# Nanobody mutations against a Pedobacter outer membrane protein

The surface covered by this nanobody combines strands, loops and a short helical stretch, with both polar and hydrophobic side chains. It belongs to an outer membrane protein beta-barrel domain-containing protein from Pedobacter, possibly represented here by just one domain. All structures and binding effects described below are computed, not measured.

Target: MNVLKKLICCLLMVVSINSSAQVAREKGKWGFLLKSNINFFQSSDQNIDVKTDLGWGLGHFYAKKFSNLIALDVEAQVNFERHTLSSKTSNMNLKLRDVNIAVPLKLKIRLYKELSLITGAEYLHVINKQKEELKLQNNNYLGLVGAGYAIKFKHFTGVPEISYRLGLNNALSTSPLHNYNLKRSAVTFGIKIM

Starting nanobody: QVKLQESGGGLVQPGESLTLSCAVSVRLTNNMFMGWYRQAPGKQREMVASIGPEGNTNYLDSVKGRFTVSRDNTKNTVKLQMNSLKPEDTAIYYCNALELTKYGPESYWGQGTQVTVSS

Numbering runs sequentially along each chain and follows no antibody scheme. All mutations are in the binder, and each trial is compared with the parent, the best design up to that point.

Trial 1. Thr101Arg/Pro105Phe changes CDR3, where the threonine grazes target Asn93 and the proline rests on Leu94 and Leu134. Predicted binding is stronger, and this becomes the parent. Phe105 lies against target Lys131 and Leu134, and binder Lys102 gains a backbone hydrogen bond with target Asn93, though some contacts elsewhere lapse. Arg101 makes only glancing contact, so the ring is the likelier contributor.

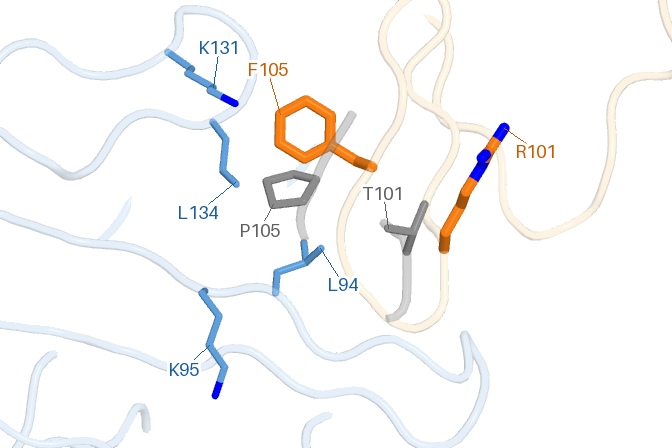
Pro105Phe and Thr101Arg near target Leu94, Lys131 and Leu134, with old side chains gray, new ones orange and target residues blue. The close-ups each come from a single predicted structure, whose polar contacts are dashed; the description keeps to bonds found in a majority of the models.

Trial 2. Leu98Met replaces a CDR3 side chain touching target Glu133 and Pro176. The result is stronger predicted binding and a new parent. Methionine keeps both partners, binder Gly104 forms a backbone hydrogen bond with target Asn93, and binder Phe105 reaches Glu133. The flexible, unbranched chain may let its neighbors settle closer.

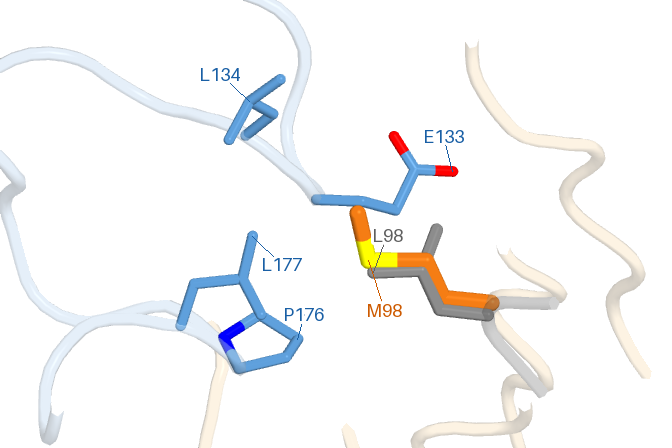
Leu98Met with target Glu133, Leu134, Pro176 and Leu177.

Trial 3. Asn96Asp/Phe105Asn alters an asparagine that brushes target Glu133 and the ring that covers Leu94, Lys131, Glu133 and Leu134. Predicted binding is far weaker, and the parent stands. No reliable binding arrangement emerges. Lost hydrophobic surface and a negative charge near target Glu133 are both plausible causes.

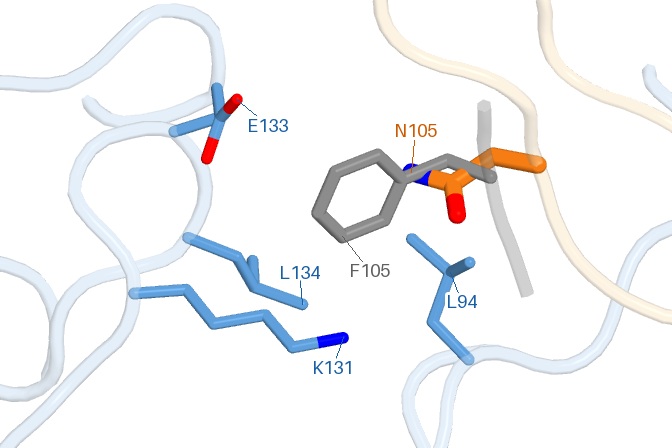
Phe105Asn laid onto the parent's pose, near target Leu94, Lys131, Glu133 and Leu134.

Trial 4. In Lys102Tyr/Ser107Thr, the lysine skims target Asn91 to Asn93 and the serine hydrogen-bonds to Glu133. The pair is dropped, with much weaker predicted binding. Tyr102 packs against target Asn93 and bonds to its backbone, but binder Gly104 loses its own bond there. Thr107 no longer hydrogen-bonds to target Glu133, perhaps because its methyl group misaligns the hydroxyl.

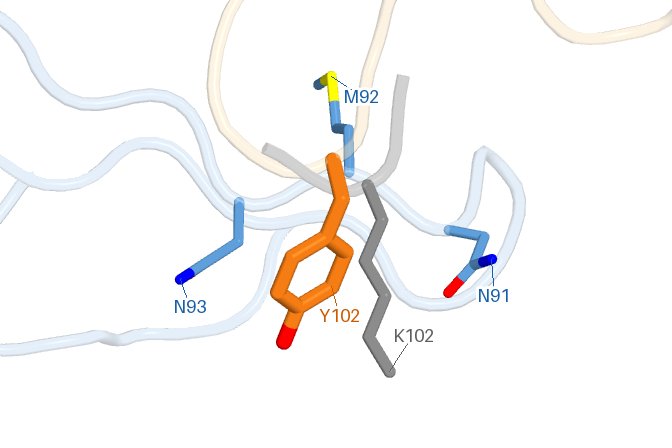
Lys102Tyr beside target Asn91, Met92 and Asn93.

Trial 5. Thr57Ala/Asn58Ala trims CDR2. The threonine's backbone bonds to target Asn179, while the asparagine bonds to the Ser175 backbone and touches His178 and Asn179. Predicted binding is about the same, so the parent stays. Ala57 preserves the backbone bond and Ala58 makes little contact, suggesting that neither original side chain is essential.

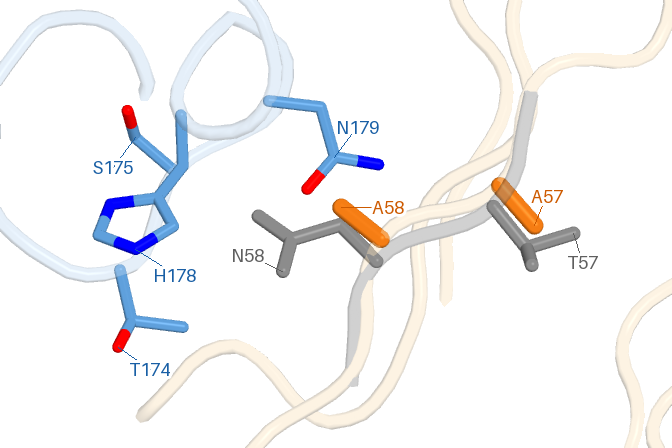
Asn58Ala and Thr57Ala near target Ser175, His178 and Asn179.

Trial 6. Ser50Ile/Tyr59His/Phe105Tyr changes a serine resting on target Pro176, a tyrosine grazing Thr174, and the ring beside Leu134. With far weaker predicted binding, the variant is set aside. It has no dependable placement on the target. Isoleucine may crowd target Pro176, or the added hydroxyl may suit the leucines poorly, but neither is tested alone.

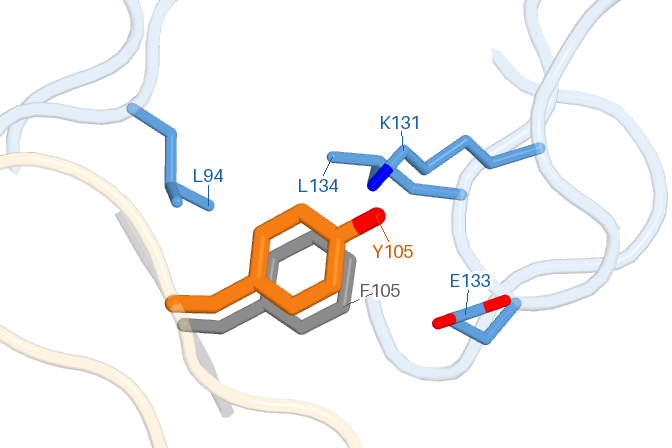
Phe105Tyr with target Leu94, Lys131, Glu133 and Leu134.

Trial 7. Ser50Arg/Gly104Pro/Phe105Gly replaces the serine on target Pro176, the glycine bonded to Asn93, and the ring on Leu94 and Leu134. Predicted binding becomes much weaker, and nothing is kept. The complex cannot be modelled with confidence. Arginine adds bulk and charge, proline removes a backbone donor, and glycine removes the ring, any of which could matter.

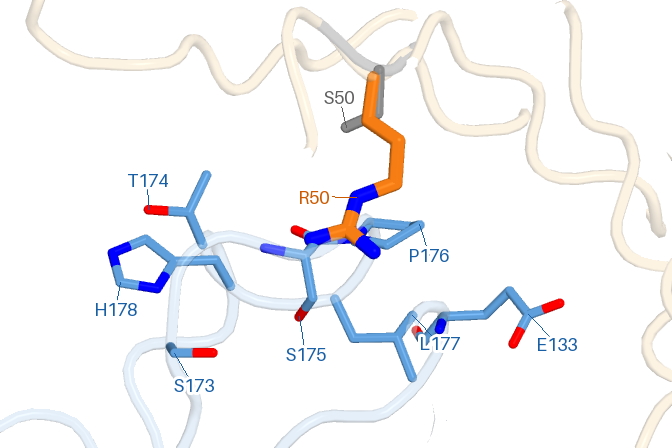
Ser50Arg laid onto the parent's pose, near target Glu133 and Ser173 to His178.

Trial 8. Asn58Leu/Asn96Gln exchanges one asparagine bonded to the target's Ser175 backbone and another just reaching Glu133. The parent remains, as predicted binding is far weaker. Leu58 touches target His178 and Asn179 without the hydrogen bond, Gln96 stays marginal, and binder Met98 loses target Glu133. Alanine gave up the same bond harmlessly in trial 5, so leucine's bulk or the longer glutamine is more suspect.

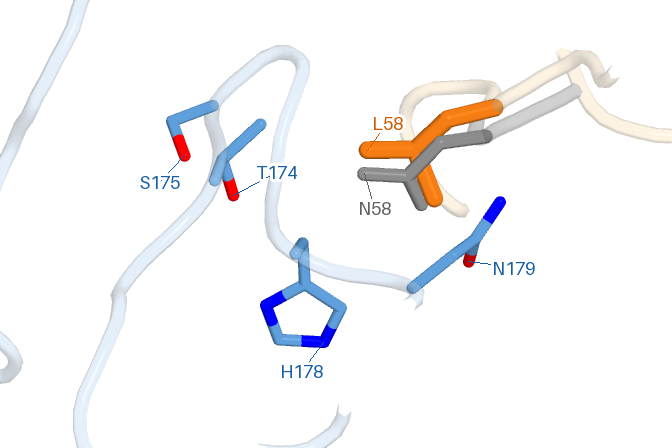
Asn58Leu near target Ser175, His178 and Asn179.

Trial 9. Asn58Ala/Gly104Asp/Phe105Ala changes the residues bonded to target Ser175 and Asn93, along with the ring spanning Leu94, Lys131, Glu133 and Leu134. Much weaker predicted binding rules it out. Ala58 and Asp104 contribute little contact, Ala105 touches target Leu134 and bonds to Lys131 through its backbone, and binder Arg45 loses its salt bridge to target Glu132. Since Ala58 was tolerated earlier, the CDR3 changes are the likelier cause.

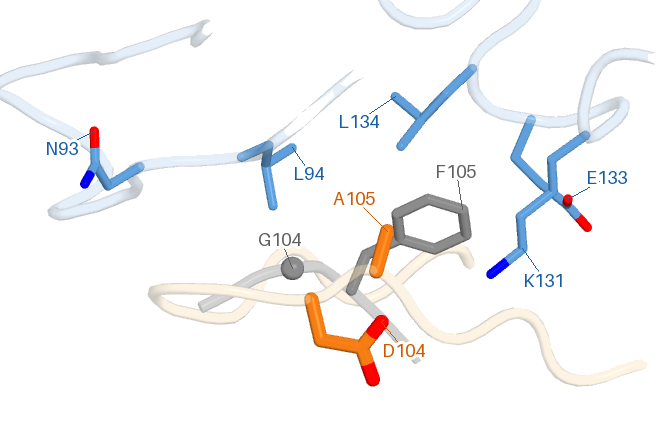
Phe105Ala and Gly104Asp near target Asn93, Leu94, Lys131 and Leu134.

Trial 10. Phe105Leu puts an aliphatic side chain in place of the ring on target Leu94, Lys131, Glu133 and Leu134. Predicted binding is weaker, and phenylalanine stays. Leucine retains only target Leu134, and binder Gly104 loses its bond to target Asn93. Hydrophobicity alone seems insufficient without the ring's breadth.

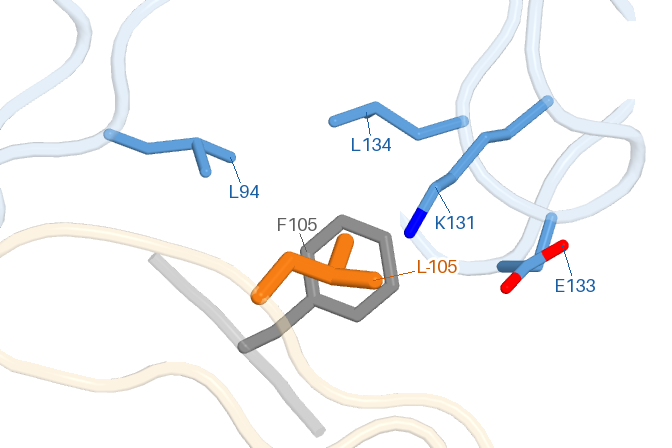
Phe105Leu with target Leu94, Lys131, Glu133 and Leu134.

Trial 11. Ser50Trp/Gly104Leu enlarges the serine against target Pro176 and the glycine bonded to Asn93. This gives far weaker predicted binding and is discarded. No credible complex is found, even with binder Phe105 intact. Crowding at position 50 would fit trials 6 and 7, although Leu104 could also distort CDR3.

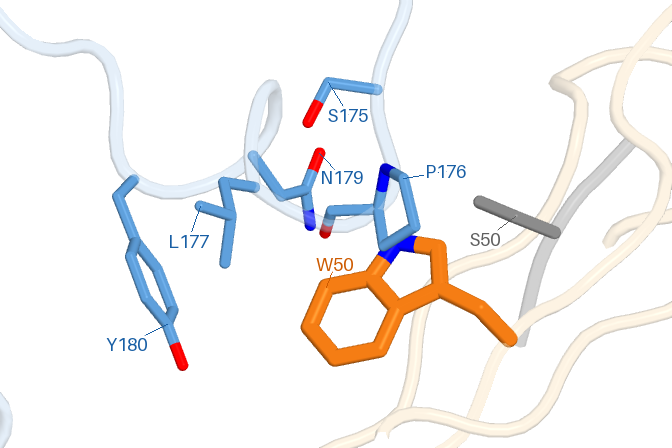
Ser50Trp near target Ser175, Pro176, Leu177 and Tyr180.

Trial 12. Phe33Tyr/Leu100Ile/Gly104Asp changes the CDR1 ring on target Pro176 and Leu177, the leucine on Met92, and the glycine bonded to Asn93. Predicted binding is stronger, making this the parent. Tyr33 keeps its packing and adds a hydrogen bond to target Tyr180, while binder Asn58 gains bonds to target Pro176 and Asn179. Ile100 still meets target Met92, and Asp104 gives up the Asn93 bond. The new hydroxyl is an appealing explanation, but is not isolated.

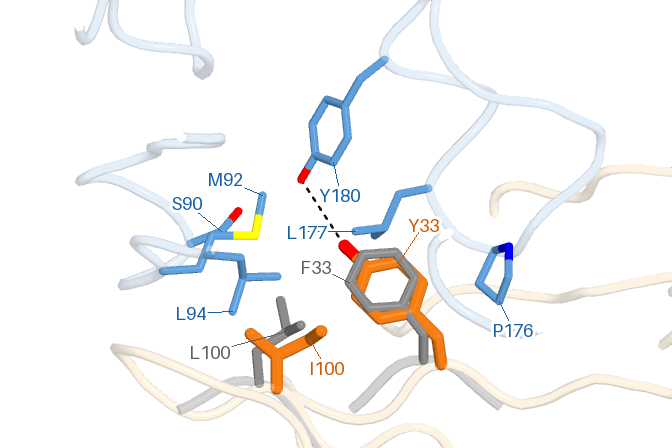
Phe33Tyr and Leu100Ile near target Met92, Pro176, Leu177 and Tyr180.

Trial 13. Phe105Pro restores the starting residue where the ring now touches target Lys131, Glu133 and Leu134. Predicted binding is far weaker, so the reversion is dropped. Proline only grazes target Lys95 and Lys131, and the binder shifts, pulling its Met47 off target Thr174 and Ser175. The ring apparently helps position the whole nanobody.

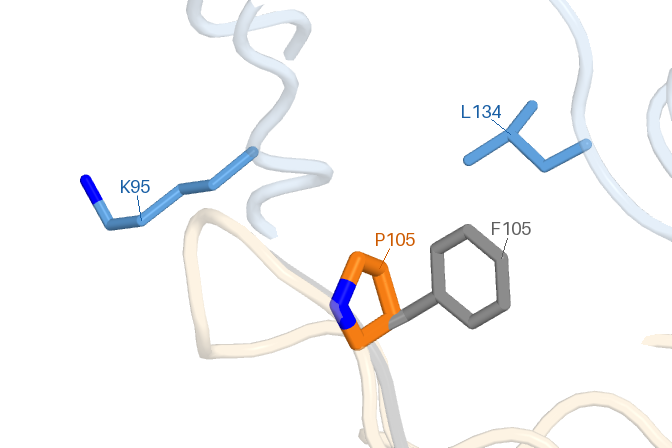
Phe105Pro near target Lys95 and Leu134, with the old binder laid onto the new pose.

Trial 14. Glu54Asn removes a charge from a CDR2 residue with no lasting target contact in the parent. Predicted binding is essentially unchanged, and the parent is retained. Asparagine finds no partner either, consistent with a position outside the interface.

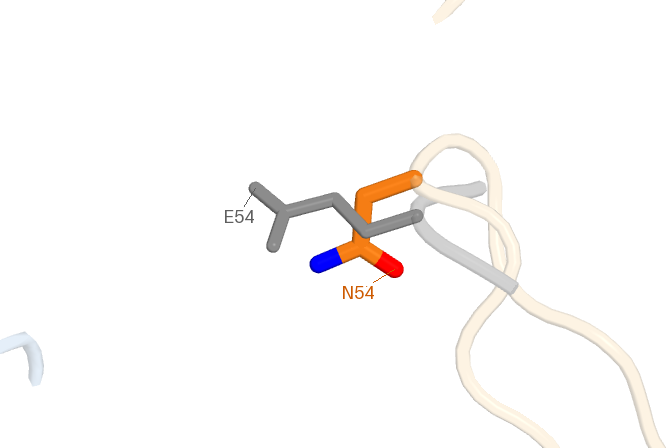
Glu54Asn, with no target residue close enough to be drawn.

Trial 15. Glu54Asn/Thr57Pro/Glu106Ala replaces two glutamates that lack steady target contact and the threonine whose backbone bonds to target Asn179. Stronger predicted binding makes this the parent. Pro57 keeps that bond, Asn54 and Ala106 stay clear of the target, and binder Asn58 loses the bonds gained in trial 12. The contacts do not explain the gain. Glu54Asn alone was neutral, so a stiffer CDR2 or the lost charge at 106 may contribute.

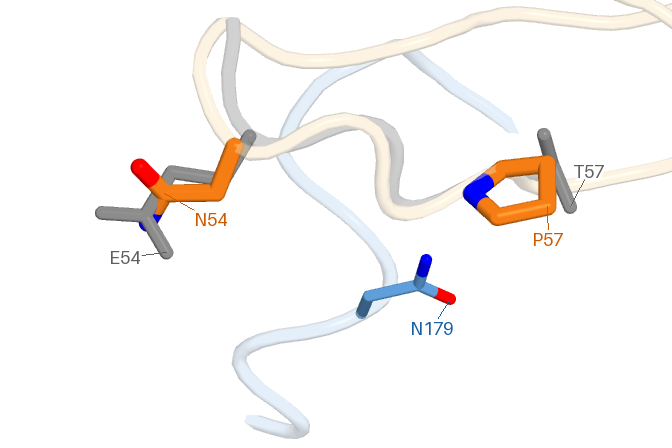
Thr57Pro and Glu54Asn, with target Asn179.

Trial 16. Tyr33Glu/Tyr103Asn/Phe105Val replaces rings lying, respectively, on target Pro176 and Leu177, on Asn93, and on Lys131, Glu133 and Leu134. Predicted binding is much weaker, and the parent holds. The variant cannot be placed reliably, probably because aromatic packing is removed across the interface.

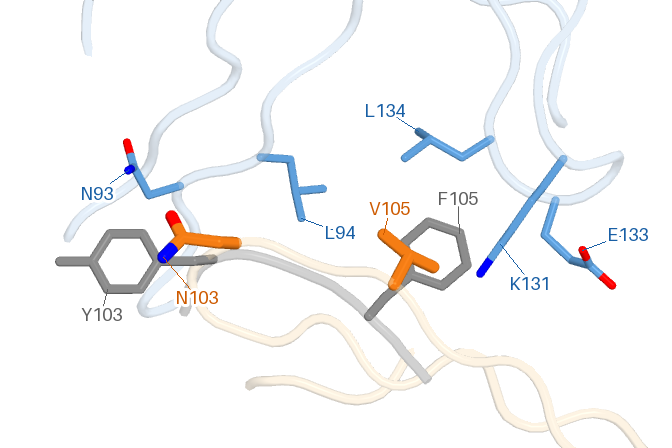
Phe105Val and Tyr103Asn near target Asn93, Leu94, Lys131 and Leu134.

The best design overall comes from trial 15, with a confidently modelled interface and far stronger predicted binding than the start. It carries Phe33Tyr/Glu54Asn/Thr57Pro/Leu98Met/Leu100Ile/Thr101Arg/Gly104Asp/Pro105Phe/Glu106Ala.

Final nanobody: QVKLQESGGGLVQPGESLTLSCAVSVRLTNNMYMGWYRQAPGKQREMVASIGPNGNPNYLDSVKGRFTVSRDNTKNTVKLQMNSLKPEDTAIYYCNAMEIRKYDFASYWGQGTQVTVSS

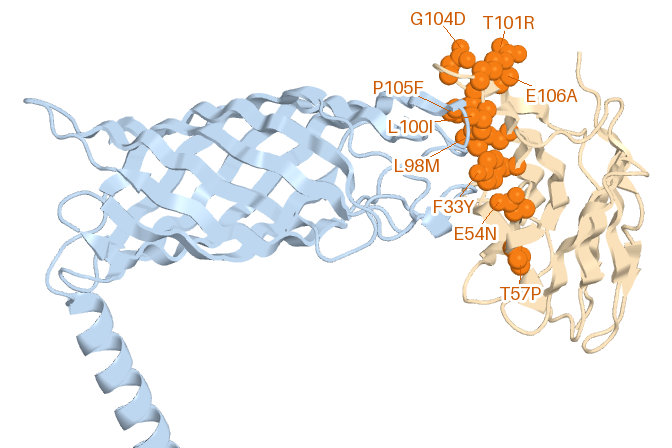
The final complex, target pale blue and binder pale orange, with side chains that differ from the start as orange spheres.

Against this target, the predictions most clearly favor phenylalanine at binder position 105, covering target Lys131, Glu133 and Leu134, and a flexible methionine at 98, between target Glu133 and Pro176. With less direct evidence, they favor tyrosine at 33, packing on target Pro176 and Leu177 and bonding to Tyr180, a small residue at 50, and serine at 107 bonded to target Glu133. The modelled interface also pairs binder Arg45 with target Glu132, binder Ile100 with target Met92, and binder Lys102 and Tyr103 with target Asn93. Binder positions 54 and 57 accept varied side chains, the latter bonding through its backbone. The predictions argue against shrinking the ring at 105 and, from combined mutations only, against adding bulk at 50 or altering Asn96.